Q: How does a nanobody grip a helical surface where greasy side chains lie among charged and polar ones? It has to cover the former without leaving the latter buried and unpaired. The target is the flagellar protein FlgN from Thermosipho.

Target: MKDLLKNQINLLKSIIESFKLAERALIEKDVQNLTRHISKVEEYSFDFERLEEELNKEINKMGYKSIKEYIEKTNDSEVAYLLATLVENLNELTIVMSNFKNLVDFENKYFEFIKSLFSNSSTTSTYTKKGYGVNQKSLIDKVY

Starting nanobody: EVQLVESGGGLVQAGGSLRLSCVASGIDIKSSFMAWYRQPPGNERDWVATIFSDFTKYADSVKGRFTVSRDNAKNTLYLQMNSLEPEDTATYYCWDFDHNIWGQGTLVTVSS

Co-folded model of the target and the binder:
Amino acid sequence: MKDLLKNQINLLKSIIESFKLAERALIEKDVQNLTRHISKVEEYSFDFERLEEELNKEINKMGYKSIKEYIEKTNDSEVAYLLATLVENLNELTIVMSNFKNLVDFENKYFEFIKSLFSNSSTTSTYTKKGYGVNQKSLIDKVY
Amino acid sequence: EVQLVESGGGLVQAGGSLRLSCVASGIDIKSSFMAWYRQPPGNERDWVATIFSDFTKYADSVKGRFTVSRDNAKNTLYLQMNSLEPEDTATYYCWDFDHNIWGQGTLVTVSS
């Protein structure tokens, strides 16, 4: 149980670092490193999910429904500390993922705006696919 | 609907104390994994303290000065902040991990 939690914490730290490196690669327009770091995120995420399944099996085998029930029934302070550390890293991962998504969304919006100044068909296609409407004159009027 | 509402922020002099409250509605926080976070001006959100069951954990920067607690009858999470310093200036957020919901935050300003 404790070793599985420690391994999950280490995987989360690796995912967080890989996202930070991917963010840097995106800013620097380094496509090769961006691809490499995103691939690492995917690999570590699969490993994290596998360890979570193993942890759940171990908890159920001990006769508990969850790790929270285990801690409440046994007062295992070391497992409680490891769980708190895991949750801290999950929250940091959420923040790092949101920052990366915002950067990607900014790049996409800027590119689509420039493209819409020269072509109507791409804007119409995006509008129809998402079921969401923005006309080119309205975008130009809101230009910055 | 699940909602967290923080209160108790304000302006305080260095060395002073404040008690923040986080009132939950639409959920029972008795068995929730709850935390306090803070976001200093111009910086990222930082972890402050965690509570679930009888277990508590604190960031090193606040250990010994801050105390997290829960009143299950009032469905309320508290953060007692003592010996406040200017670097404690931030917007303080309550977080429920079980439901992945944040409050809107309460501003704490510590003047020197």

A: Every structure here is predicted, and every verdict on binding is computed from those models rather than measured. Numbering runs sequentially along each chain, not by an antibody scheme. Each round is compared with the incumbent, the best design so far.

Q: The binder's K57, in CDR2, lies against target Y81, hydrogen-bonds to T85 and forms a salt bridge with E88. How would you describe the impact of K57->S on binding?

A: Strongly negative, by prediction. No reliable pose emerges. Serine is short and uncharged, so it probably cannot replace lysine's polar links.

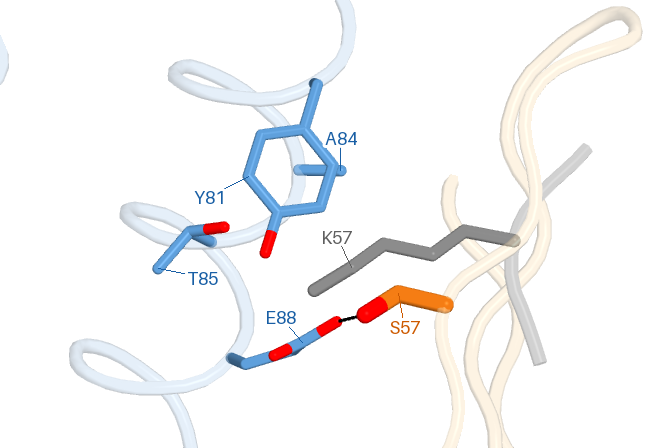
K57->S near Y81, T85 and E88, with the old side chain gray, the new one orange and target residues blue. In every panel, a dashed line is a polar contact in that particular model; only those that persist from model to model count as bonds in the text.

Q: The binder's F55, also in CDR2, rests on target A80, Y81 and A84. What do you predict for F55->Y together with K57->S?

A: Much weaker predicted engagement, again without a dependable pose. K57->S is damaging enough alone, so this round says little about tyrosine.

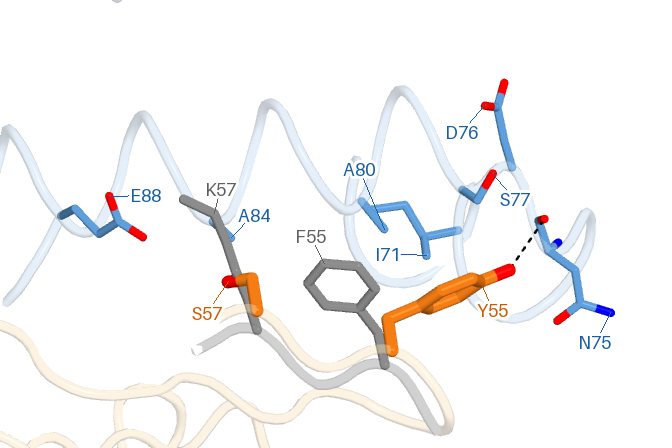
F55->Y and K57->S, with target S77, A80, A84 and E88.

Q: In the binder, CDR2's F52 touches target I71, and CDR3's D98 pairs with target K68. How does a variant with F52->V and D98->E compare with the incumbent?

A: It is predicted to bind more weakly, and its placement is uncertain. Valine removes bulk and glutamate lengthens the acid's reach, but neither swap can be singled out.

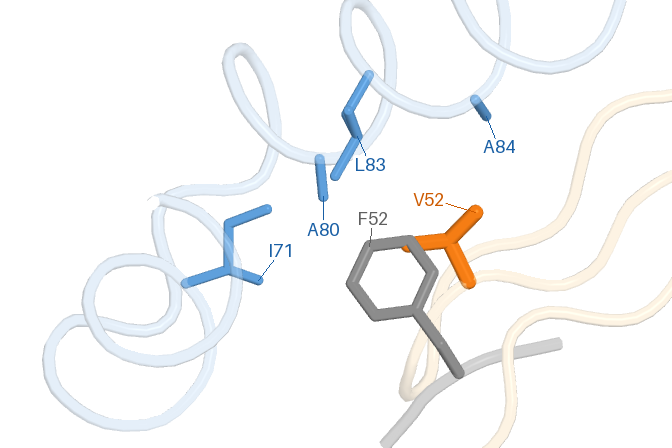
F52->V, with target I71, A80, L83 and A84.

Q: The binder's S53, in CDR2, has no steady partner. Does S53->E gain or lose affinity?

A: It loses a great deal of predicted affinity, with no trustworthy pose to inspect. Repulsion from the target's nearby E72 is one plausible cause.

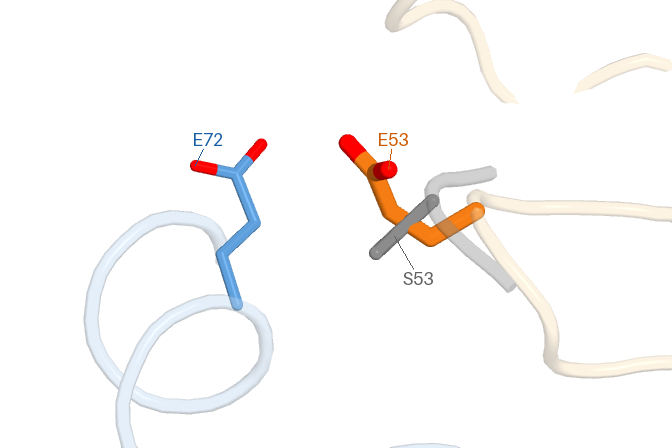
S53->E, with target E72.

Q: What affinity change is expected if the binder's F52, which touches target I71, undergoes F52->Y?

A: A predicted decrease, and the complex has no settled arrangement. Tyrosine adds only a hydroxyl, which may lack room or a polar partner here.

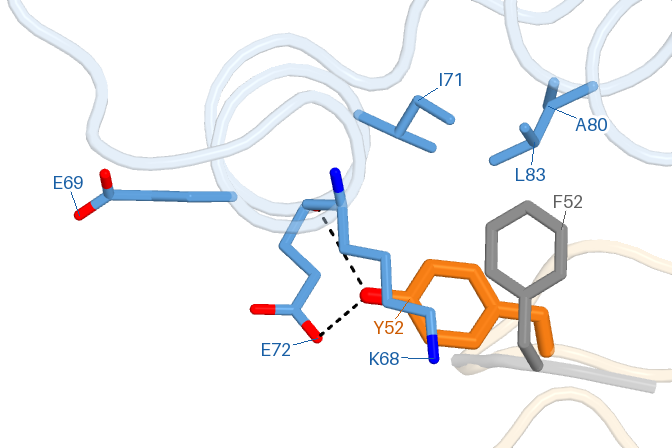
F52->Y, with target K68, I71, E72 and L83.

Q: Back at the binder's K57, with its links to target Y81, T85 and E88, what is the impact of K57->E?

A: Sharply negative in the model, with no convincing pose. An acid would presumably repel E88, though serine's result suggests that simply losing lysine is already costly.

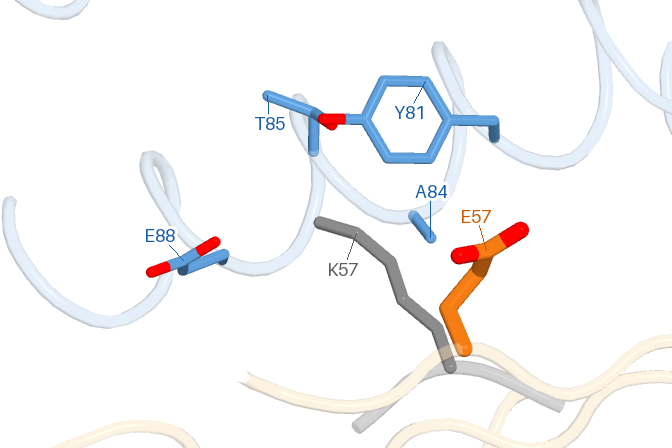
K57->E, with target Y81, T85 and E88.

Q: The binder's F52 still meets target I71, while S53 holds nothing steadily. Predict the consequence of F52->I with S53->L.

A: Stronger engagement is expected, and both swaps enter the incumbent. I52 settles against target L83 and A84, while L53 covers I71 and E72. The binder's F33 and F55 both lose touch with target A84. The two aliphatic side chains may cover this patch better than one ring does, but the credit belongs to the pair.

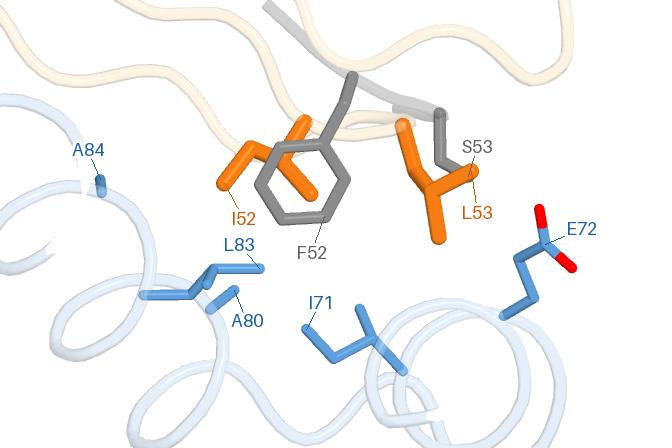
F52->I and S53->L, with target I71, E72, L83 and A84.

Q: The binder's new L53 lies on target I71 and E72. How does the L53->Y variant bind by comparison?

A: About as well, according to the prediction, so leucine stays. Tyrosine keeps the E72 contact and gives up I71. This position seems to accept more than one large, uncharged side chain.

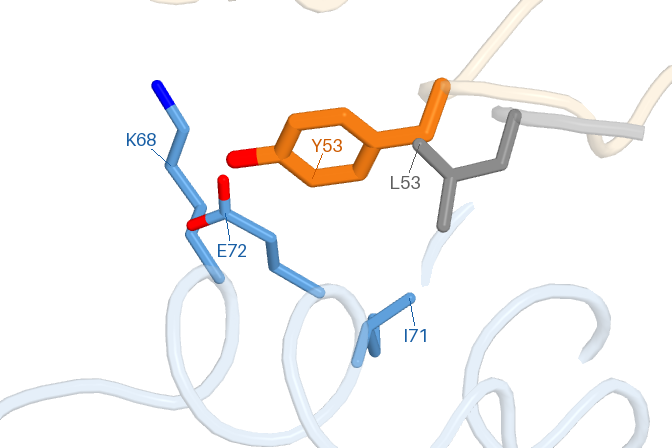
L53->Y, with target K68, I71 and E72.

Q: The binder's I52 sits against target L83 and A84. Does I52->A gain or lose affinity?

A: It is predicted to lose heavily, and no pose is credible. Alanine's lone methyl probably leaves a gap over those nonpolar residues.

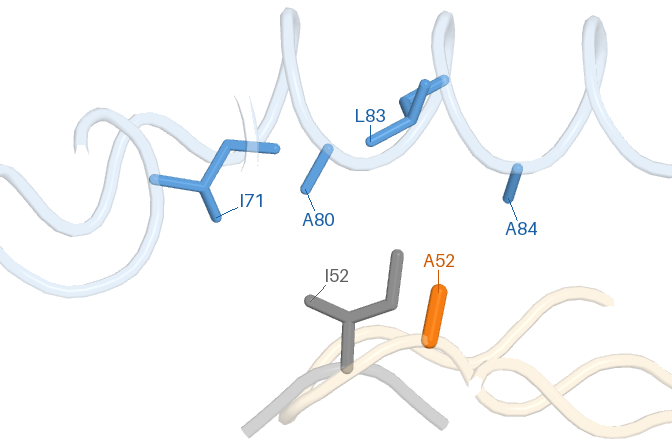
I52->A, with target I71, A80, L83 and A84.

Q: In CDR3, the binder's W95 leans on target V87 and N91. What is the expected affinity change for W95->Q?

A: A computed increase, so Q95 is carried forward. It trades the ring's packing for a hydrogen bond to target N91. A slimmer, polar amide plausibly suits that asparagine better than a bulky indole does.

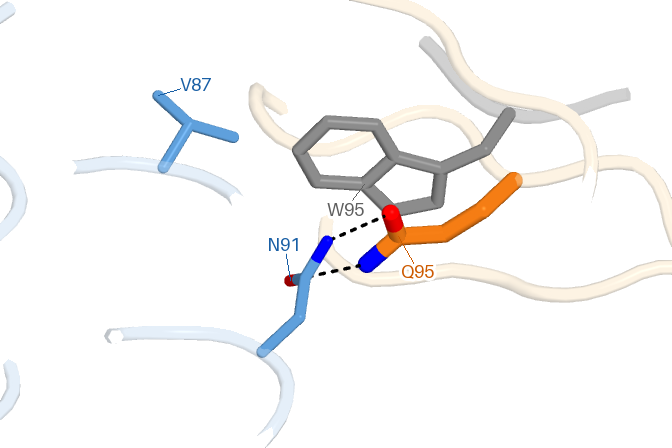
W95->Q, with target V87 and N91.

Q: The binder's S32, in CDR1, only grazes target K68. How would you describe the impact of S32->L?

A: Negligible in the prediction, and serine remains. Leucine finds no lasting contact, so its extra carbon apparently adds nothing to the interface.

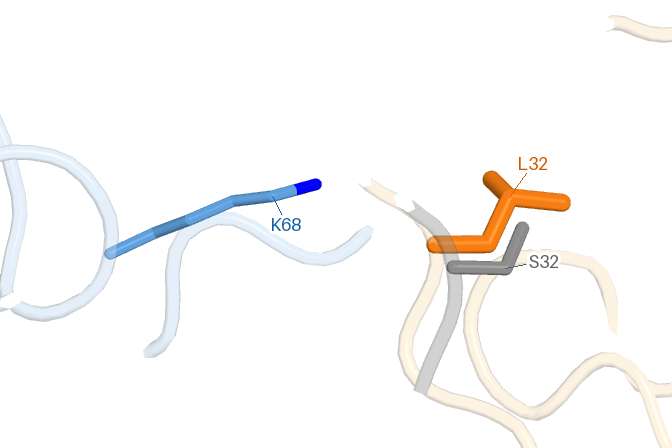
S32->L, with target K68.

Q: The binder's F33, in CDR1, now contacts target K68, L83 and V87, and its F55 contacts target A80. What follows from F33->Y with F55->L?

A: Far weaker modelled engagement, so the incumbent stands. Y33 keeps target K68 and L83 but not V87, L55 touches A80 and Y81, and the binder's I52 slips off L83. Packing across the hydrophobic patch seems disturbed, though this round cannot say by which swap.

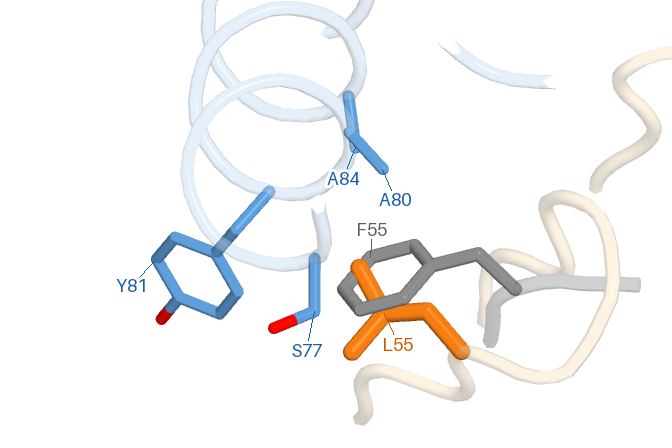
F55->L, with target S77, A80, Y81 and A84.

Q: Take F33->Y alone, starting from those same contacts with target K68, L83 and V87. How does it compare?

A: It is predicted to bind much as the incumbent does, and is not kept. Y33 preserves those contacts, so the hydroxyl appears tolerated. That points to F55->L, alone or in combination with Y33, as the source of the previous loss.

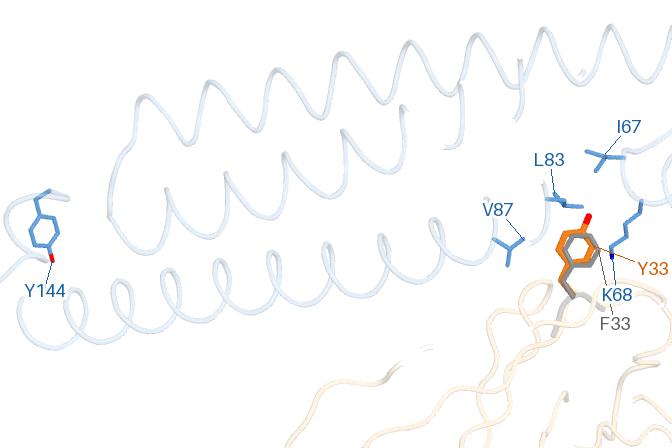
F33->Y, with target K68, L83 and V87.

Q: With the binder's I52 resting on target L83 and A84, does I52->V gain or lose affinity?

A: It loses predicted affinity. Valine retains A84 but not L83, probably because it is one carbon short of reaching both.

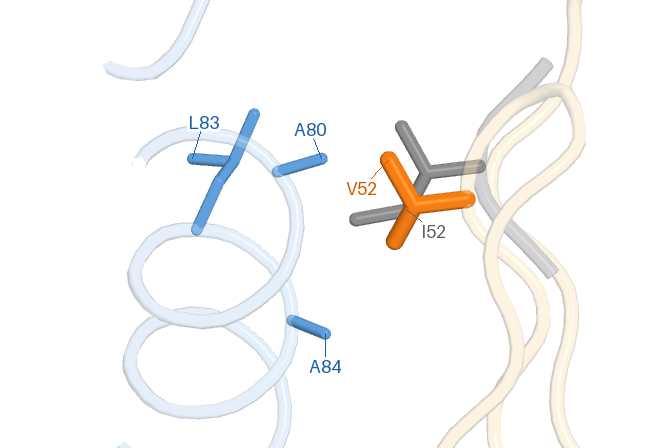
I52->V, with target A80, L83 and A84.

Q: The binder's F33 ring still lies against target K68, L83 and V87. What change do you expect from F33->I?

A: A large increase in predicted affinity, making this the incumbent. I33 touches the same residues, and the binder's T50 now packs against target A84. The unchanged partners at 33 do not explain so large a gain; perhaps the smaller, branched side chain lets the surfaces sit closer.

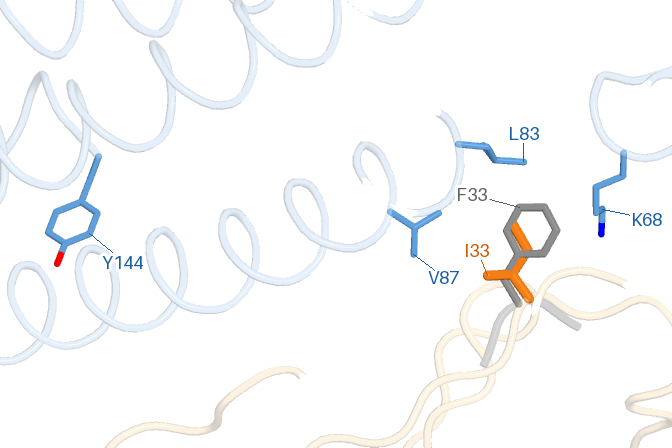
F33->I, with target K68, L83 and V87.

Q: In this incumbent, I52 again meets target L83 and A84. What is the impact of I52->T?

A: Negative, as modelled, so isoleucine stays. Threonine only brushes target A80, L83 and A84, and the binder's K57 loses its packing against target E88. A shorter, more polar side chain likely fits this greasy spot poorly.

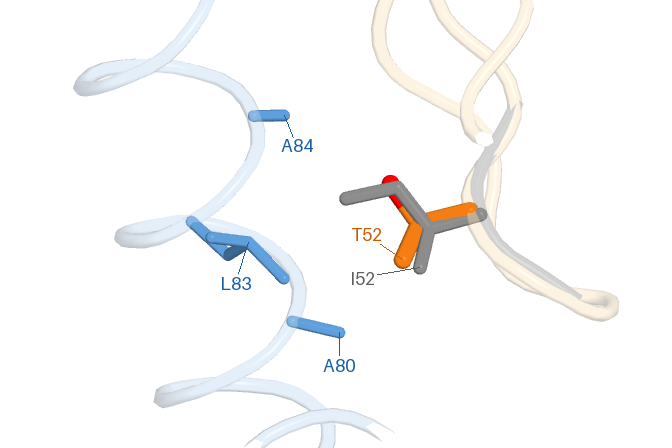
I52->T, with the old binder laid onto the new pose beside target A80, L83 and A84.

Q: Which design comes out best overall?

A: The one carrying F33->I, F52->I, S53->L and W95->Q. It is predicted to bind far better than the start, with a confidently modelled interface.

Its sequence: EVQLVESGGGLVQAGGSLRLSCVASGIDIKSSIMAWYRQPPGNERDWVATIILDFTKYADSVKGRFTVSRDNAKNTLYLQMNSLEPEDTATYYCQDFDHNIWGQGTLVTVSS

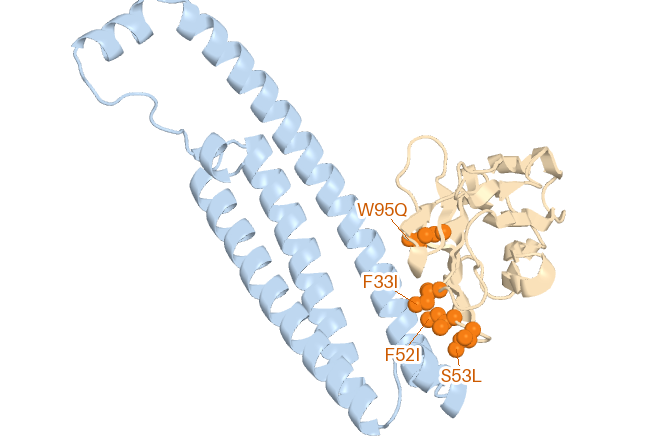
The whole final complex, with the target pale blue, the binder pale orange and side chains that differ from the start as orange spheres.

Q: So what does this target want from a binder?

A: The predictions favor a closely fitted hydrophobic center with polar partners around it. Isoleucines at binder positions 33 and 52 cover target L83, A84 and V87. A large, uncharged residue at 53, leucine or tyrosine, lies against target E72. The binder's F55 covers target A80 and Y81, while its F97, never varied, covers V87, L90 and N91.

Around that center, the predictions favor lysine at binder position 57 for target T85 and E88, and glutamine at 95 for target N91. The model also has binder Y37 hydrogen-bonding to N91, T50 to E88, and both D98 and the S31 backbone holding target K68, though no round isolates those links.

On the binder, they argue against replacing K57 with serine or glutamate, putting glutamate at 53, and making 52 smaller or more polar. Leucine at 55 is suspect as well. Bulk alone is no guide, since at both 33 and 95 a smaller side chain is predicted to outdo an aromatic one.